A binder for this carboxymuconolactone decarboxylase family protein, from a Myxococcales bacterium, faces a surface of mixed chemistry. Nonpolar side chains on helices and loops lie beside charged groups, and covering the former risks stripping water from the latter without offering a partner in return.

The target sequence is: MSRLPRFRRREAQYRDALLAAVLPAPGGDLPALEDLDLRAFWDEFDVVAPAHVRAGLRAASLTLGLLPRALGYGRALPELSADEREELIVRASAITGMAELVEVAKVVAGLAYFSDPAVQAAGRALGAPRESAKGDQP

The starting design, a helical minibinder of 81 residues, is: MSERERRRRRFSPEDPEFREFIREKMDEIYELFERLGDSDDKEEKAKLWERIKDLVEELKFLLFDGFEDEELAERFYEEFR

The two are predicted to dock like this:
């Protein structure tokens, strides 16, 4: 029982590193995916996402999380720098079996990020110099 | 083959045409996001954000609500809302 929480924690680390790798920090006006509180997204995802999407993300997380060791980086995905992660994703995308896993990760990262309330609020603020003063709600 | 059966095949997660459509949609979202991050033009950023938002909503529909399989669709609505 205590070993399952540790295994799930490591799998979550791979998942989070993978999502951050496929959807890098946007560089200023919007939060980075890795800085979001995605607990509500994962709670809903674990209940409502189709089984093949859940299984695909798990396969992508475990496979791509460990792929850097097989490619000579000496560390797993969570321990790579942002530049190393970007390079890892480019290399994985060139490998037929891995490319599909990258695509699953991209889909989930996009859903998690662009559906996040903080991201949506920041996105609405981009076009309105007085959005908070205007009071226009979503 | 009935029209409904063709629609079901087109939206199946295993269909190569569906998977390619999803890939193209995701590539566009990511490209627009990169352009948004690189832009200094407030009006351009707002337009890019609205396009991204529309594409993400379409993606959600295709992945979670767009299936023509009645059994899968019923289970999906019950689980997702």
């Amino acid at each position: 029982m205590s070993r399952l929480p540790r295994f799930r924690r490591r799998e979550a680390q791979y998942r989070d590193a993978l999502l951050a790798a496929v959807l890098p920090a946007p560089g200023g006006d919007l939060p980075a995916l890795e800085d979001l509180d995605l607990r509500a997204f994962w709670d809903e995802f674990d209940v409502v996402a189709p089984a093949h999407v859940r299984a695909g993300l798990r396969a992508a997380s475990l496979t791509l999380g460990l792929l850097p060791r097989a490619l000579g980086y000496g560390r797993a995905l969570p321990e790579l720098s942002a530049d190393e992660r970007e390079e890892l994703i480019v290399r994985a995308s060139a490998i037929t079996g891995m490319a599909e896993l990258v695509e699953v990760a991209k889909v989930v990262a996009g859903l998690a990020y662009f559906s996040d309330p903080a991201v949506q609020a920041a996105g609405r603020a981009l076009g309105a110099p007085r959005e908070s003063a205007k009071g226009d709600q979503p | 083959m009935s029209e409904r059966e063709r629609r079901r095949r087109r939206f199946s997660p295993e269909d190569p045409e569906f998977r390619e459509f999803i890939r193209e949609k995701m590539d566009e979202i990511y490209e627009l996001f990169e352009r948004l991050g690189d832009s200094d033009d407030k009006e351009e950023k707002a337009k890019l954000w609205e396009r991204i938002k529309d594409l993400v909503e379409e993606l959600k529909f295709l992945l979670f609500d767009g299936f023509e399989d009645e059994e899968l669709a019923e289970r999906f609505y019950e689980e997702f809302r």

Every verdict on binding here, like every structure, comes from prediction rather than measurement. Edits always refer to the binder. Each design is built on the running best, initially the starting design, and its edits carry forward only if it takes that place.

The first design makes L59W and L63F in helix 3, where both leucines graze target L111, and L63 also grazes target P50 and V107. Predicted affinity is lower. No reliable binding arrangement emerges, so crowding by the two larger rings is only a possible explanation.

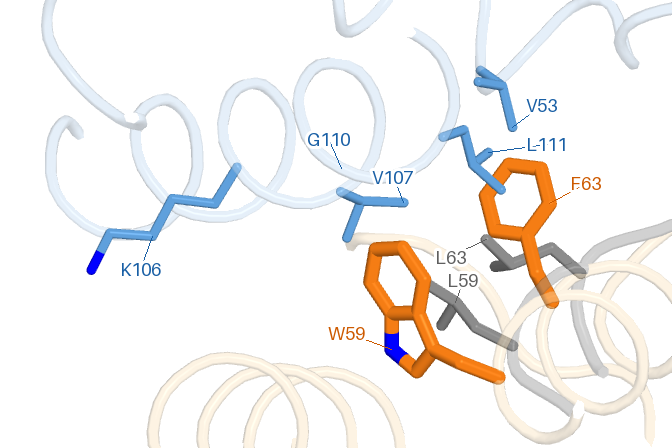
Edits L59W and L63F near target V107 and L111, with old side chains in gray, new ones in orange and target residues in blue. Only one of the repeated predictions is pictured each time, with dashes for its possible hydrogen bonds; some don't hold up in repeat predictions, and the text doesn't count them.

Next come Y30E, W49M, E79V and F80M. Binder Y30 lies against target L23 and K106 and hydrogen-bonds to the K106 backbone, W49 covers target F114, V119, Q120 and G123, and the other two lack steady contacts. The design underperforms in silico and cannot be placed with confidence. Trading a packed ring for a carboxylate at position 30 is a plausible cost, though it is not isolated.

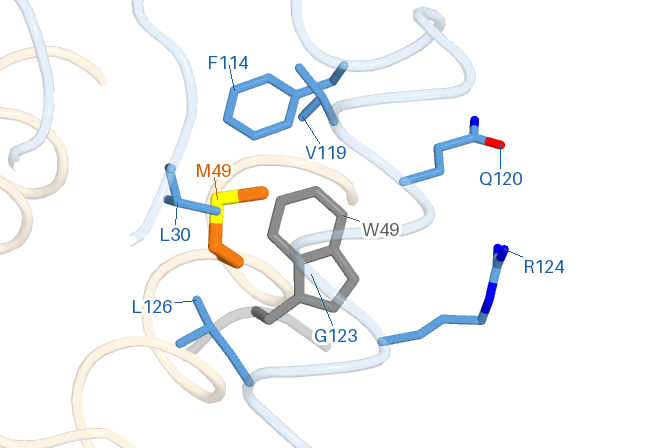
W49M beside target F114, V119, Q120 and G123.

Another design combines F33L, K60P, L63R and F76V. Binder F33 nestles among target L23, P26, L30, Y113 and F114, K60 rests on target L111, and L63 and F76 make only glancing contacts. The set is expected to reduce affinity. Its docking is uncertain, but the lost ring, the new arginine and a proline within helix 3 could each contribute.

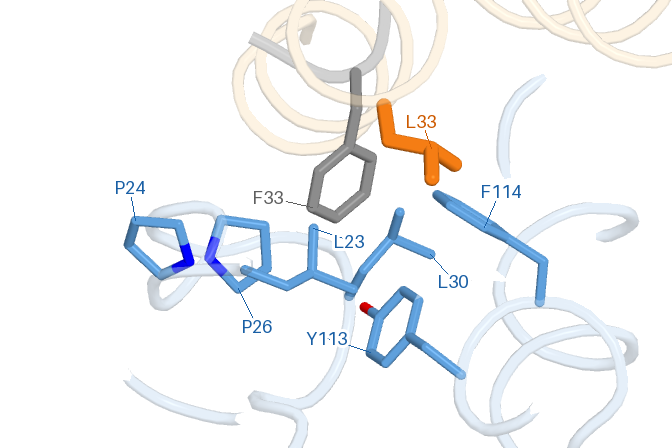
F33L, laid onto the earlier design's pose, among target L23, P26, Y113 and F114.

In helix 2, R23K and I29K replace residues that touch target E103 and F114, respectively. The pair is predicted to be damaging, and no dependable complex results. The first edit conserves charge, so suspicion falls more on the second, which puts a charged residue where a nonpolar one meets an aromatic ring.

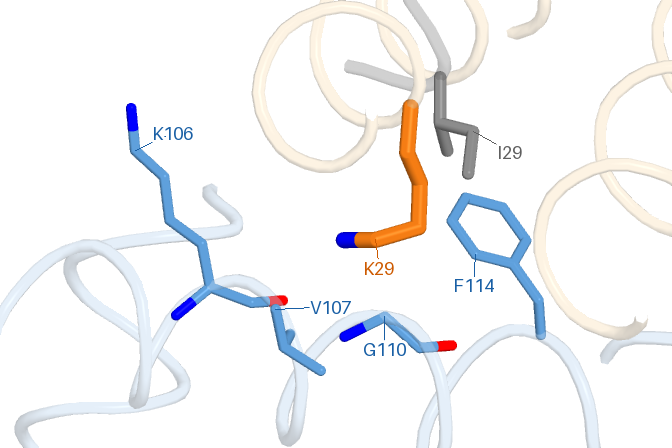
I29K, laid onto the earlier design's pose, near target G110 and F114.

K42E, K45P, A46Y and L59V all fall in helix 3. Binder K45 forms a salt bridge with target D29 and leans on target L126, while the others brush target L126, G127 and L111. The edits are predicted to be tolerated, without gain, and are set aside. Binder P45 still meets target L126 and Y46 rests on target G127, suggesting that the salt bridge is dispensable.

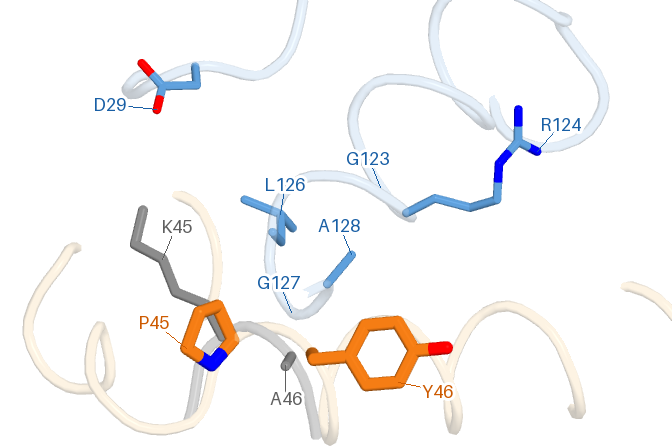
A46Y and K45P near target D29, L126 and G127.

R19L and G37L add leucines to helix 2, where R19 has no steady partner and G37 only skims target P26 and G27. Predicted affinity is far higher, and this becomes the running best. Binder L19 now meets target H52, and L37 meets target P26. Between them, binder I22 gains target V107 and M26 gains target G110 and L111, although the K45 salt bridge and the contact of F64 with target P50 disappear. The leucines may together seat the helix more fully along its length.

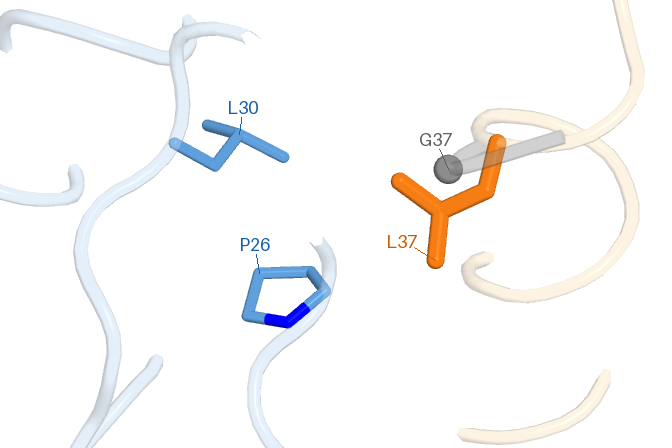
G37L beside target P26 and L30.

On this new background, F33M and W49H alter two rings that both touch target F114, with F33 also reaching target P26 and W49 reaching target V119. The pair is predicted to diminish binding sharply. No trustworthy pose is available, but a flexible methionine and a smaller, polar histidine may cover this nonpolar patch poorly.

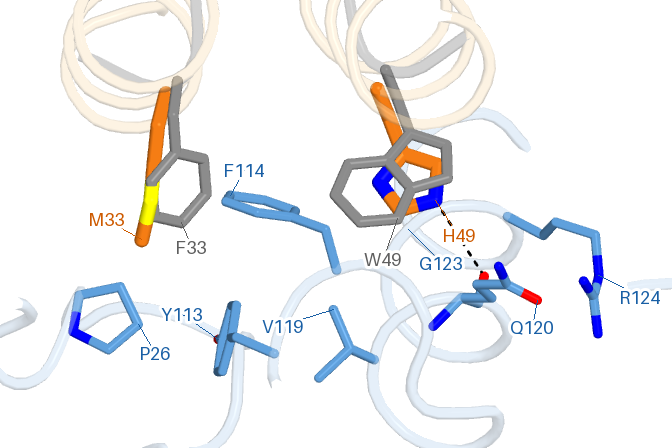
W49H and F33M with target P26, Y113, F114 and V119.

L19H and W49S replace the leucine on target H52 and the tryptophan on target F114, V119, Q120 and G123. Predicted affinity is about the same, and the running best stands. Binder H19 has no steady contact and S49 retains only target G123, while K53 picks up target Q120 and V56 target L111. Those gains may compensate. Since the tryptophan can be spared, F33M becomes the likelier cause of the previous loss.

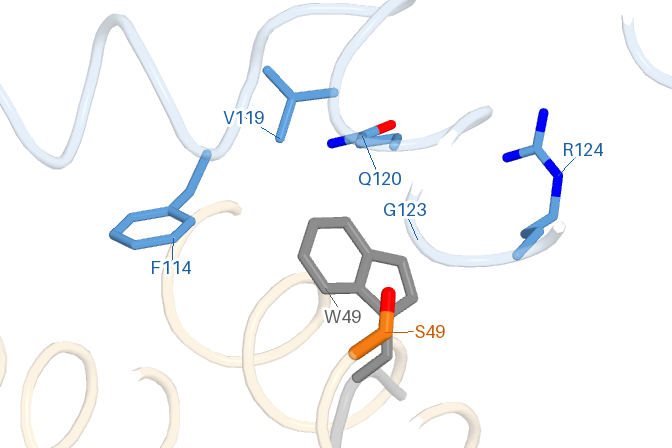
W49S facing target F114, Q120 and G123.

With Y30I and L37Y, the edits fall on the tyrosine that hydrogen-bonds to the backbone of target K106 and G110, and on the leucine against target P26. The design underperforms badly in silico, with no well-defined docking. Isoleucine's side chain cannot supply those hydrogen bonds, and tyrosine may fit poorly at position 37.

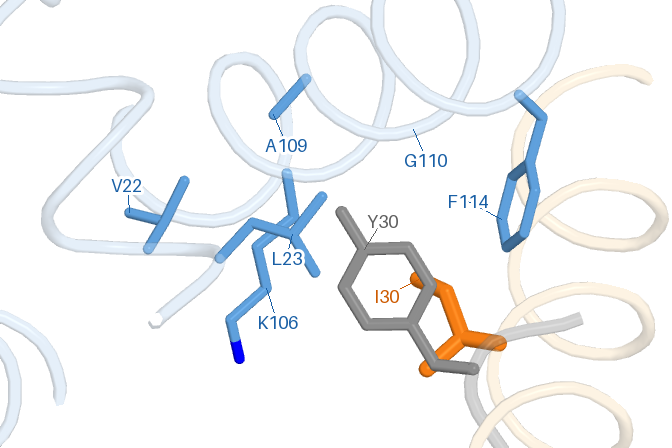
Y30I near target L23, K106 and G110.

M26Q comes with K42S. Binder M26 lies across target V107, G110 and L111, whereas K42 only brushes the target around G127. The pair is expected to reduce affinity greatly. Binder Q26 hydrogen-bonds to target E103 and touches target K106 and V107, leaving G110 and L111. Binder S42 stays marginal, and a salt bridge from K60 to target E44 is lost. The new hydrogen bond probably cannot repay the lost nonpolar burial.

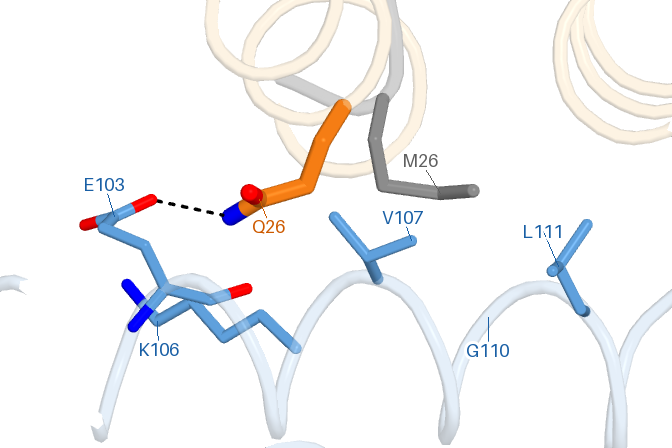
M26Q among target E103, V107, G110 and L111.

W49D and I52Y change neighbours on helix 3 that both bear on target F114. Predicted affinity is much lower. Binder D49 forms a salt bridge with target R124 and Y52 hydrogen-bonds to the target F114 backbone, but the binder shifts, and M26 loses target V107 and L111. Attractive local interactions seem to come at the expense of the wider fit.

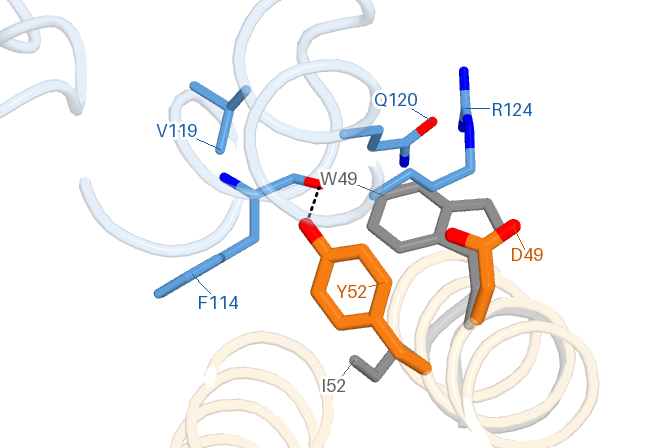
W49D and I52Y near target F114, Q120 and R124, with the old binder laid onto the new pose.

The following design makes Y30E, L37I, L59F and L63R. Binder Y30 bonds to the target backbone, L37 and L63 rest on target P26 and P50, and L59 grazes target L111. The combination is predicted to be severely damaging and yields no credible pose. Charges at two packed positions are a likely burden, although no single edit can be blamed.

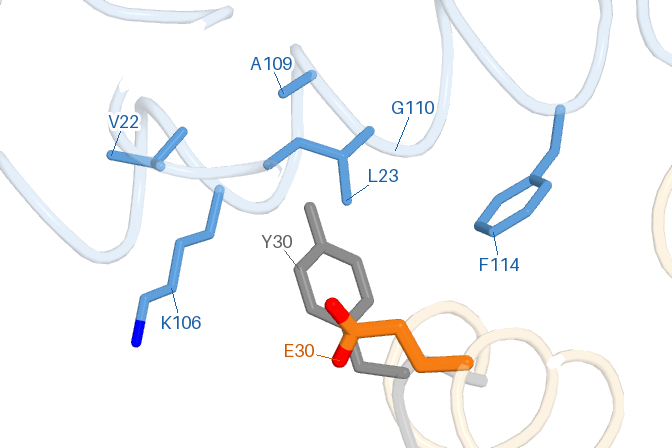
Y30E near target L23, K106 and G110.

R23A and F64L shorten the arginine against target E103 and the ring cradled by target F41, E44, F45, V48, A49 and L111. This design underperforms in silico. Binder A23 scarcely reaches the target, and L64 keeps only target V48, A49 and L111. Reduced coverage at either position could explain the decline.

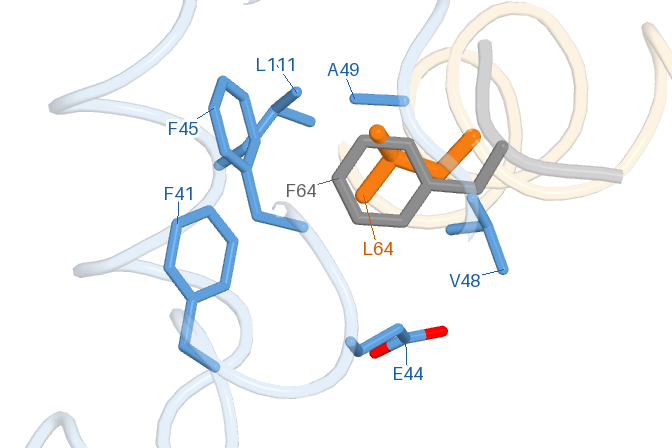
F64L among target F41, F45, V48 and L111.

M26Y and K45N replace the methionine over target V107, G110 and L111 and the lysine on target L126. Predicted affinity falls steeply, and the binder's placement is unresolved. Position 45 has already accepted proline, so the likelier trouble is a rigid, bulky ring in the space that methionine occupies.

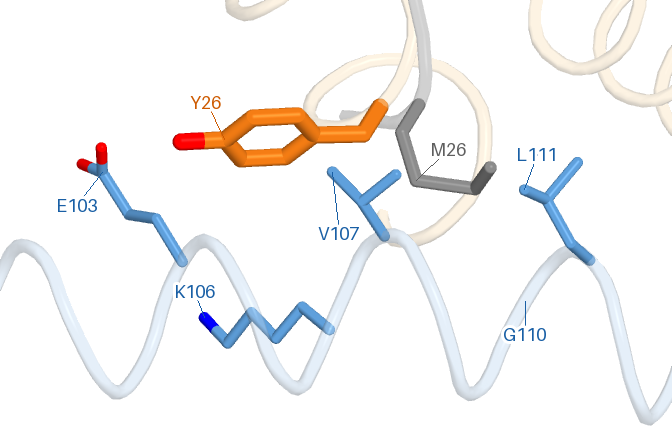
M26Y beside target V107, G110 and L111.

P13S, R23H, Y30H and F33Y come together. Binder P13, in a loop, touches target P50 and H52 and hydrogen-bonds to the latter through its backbone. The other three meet target E103, K106 and F114, respectively, among other partners. The set is predicted to diminish binding greatly. Without a reliable structure, contacts cannot explain the loss, but keeping rings at positions 30 and 33 is evidently not enough.

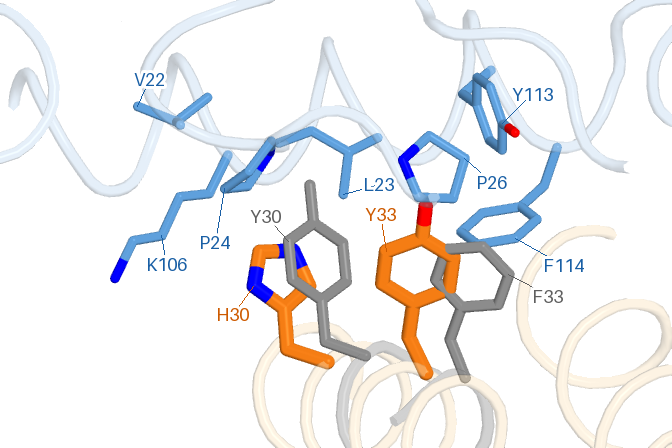
F33Y and Y30H with target L23, K106, Y113 and F114.

Then come R23F, D38A, K42R and K53M. Binder R23 lies on target E103, D38 has no steady partner, and the lysines skim the target near G127 and Q120. The design is expected to enhance affinity, and all four edits join the running best. Binder F23 spans target E103, V104 and V107, R42 lies along target G127, A128 and P129, and M53 reaches target F114 and Q120. Binder D27 gains a salt bridge with target K106, while Y30 loses its packing against target G110. Broader coverage is the likely benefit, though the credit cannot be divided.

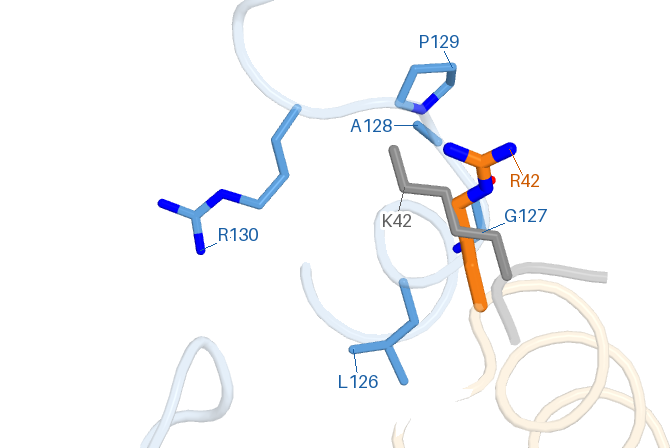
K42R alongside target G127, A128 and P129.

From there, F23Y, F33W, R42L and L59I alter the rings on target V104 and Y113, the arginine along target G127 to P129, and the leucine grazing target L111. Predicted affinity holds level, and the edits are not kept. Binder Y23 adds a hydrogen bond to target E100, W33 keeps its predecessor's partners except target L23, L42 retains only target G127, and I59 remains peripheral. Small gains and losses may cancel.

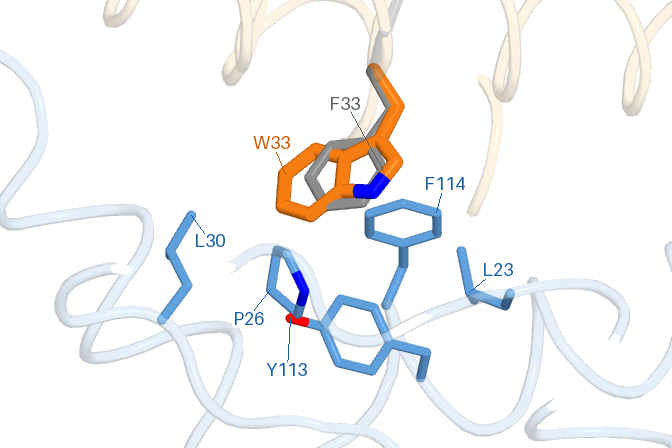
F33W among target P26, L30, Y113 and F114.

L37Y, E57M, K60M and L63F replace the leucines on target P26 and P50, a glutamate without steady contacts, and the lysine paired with target E44. The design underperforms by a wide margin in silico. Yet binder Y37 adds target L30, M60 meets target L111 and S115, and F63 spreads onto target A49, V53, V107 and L111, with M57 still unengaged. The salt bridges to target E44 and K106 vanish, as does the contact of binder F64 with target L111. These losses may outweigh the added nonpolar contact.

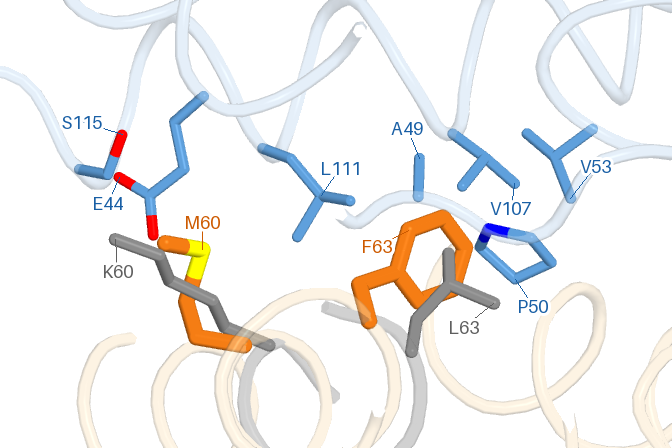
L63F and K60M near target E44, P50, L111 and S115.

L59I and F64Y modify the leucine skimming target L111 and the ring lodged by target F41 and F45. The pair is predicted to be tolerated but brings no advantage, so the running best stays. Binder I59 now presses on target L111, which M26 loses, while Y64 keeps target E44, F45, V48 and A49 but leaves F41 and L111. The packing appears to be redistributed at little net cost.

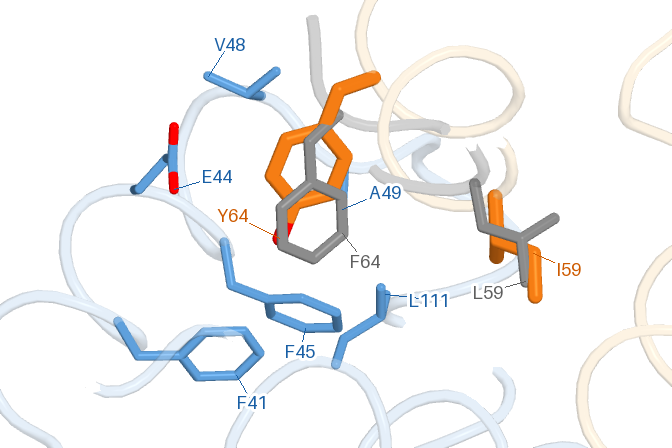
F64Y and L59I with target F41, F45, V48 and L111.

The best design overall carries R19L, R23F, G37L, D38A, K42R and K53M. Its interface is modelled with confidence, and its predicted affinity is far higher than that of the starting design.

Its sequence is: MSERERRRRRFSPEDPEFLEFIFEKMDEIYELFERLLASDDREEKAKLWERIMDLVEELKFLLFDGFEDEELAERFYEEFR

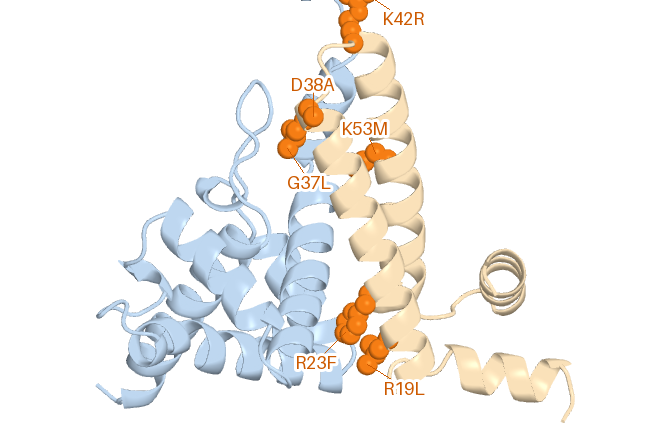
The whole final complex, with the target in pale blue, the binder in pale orange and side chains that differ from the start as orange spheres.

For this target, the predictions favor a long, mostly nonpolar face on binder helix 2. That means an aromatic ring at position 23 over target V104 and V107, a flexible methionine at 26 over target G110 and L111, phenylalanine or tryptophan at 33 beside target Y113 and F114, and leucine at 37 on target P26. Tyrosine at 30 combines packing with hydrogen bonding to the target backbone, and every design that replaces it fares worse, though always with other edits present.

On helix 3, the predictions favor nonpolar residues at 52, 53 and 56, which join binder I29 around target F114, along with leucine at 63 and phenylalanine or tyrosine at 64 against target F45. Binder K60 and D27 supply complementary charges for target E44 and K106. Binder positions 19, 42, 45, 49 and 59 accept some substitutions. The edits to avoid, judging from their combinations, put polar or charged side chains at 26, 29 or 30, place rings at 26, 37, 59 or 63, or win a local contact while displacing the rest of the interface.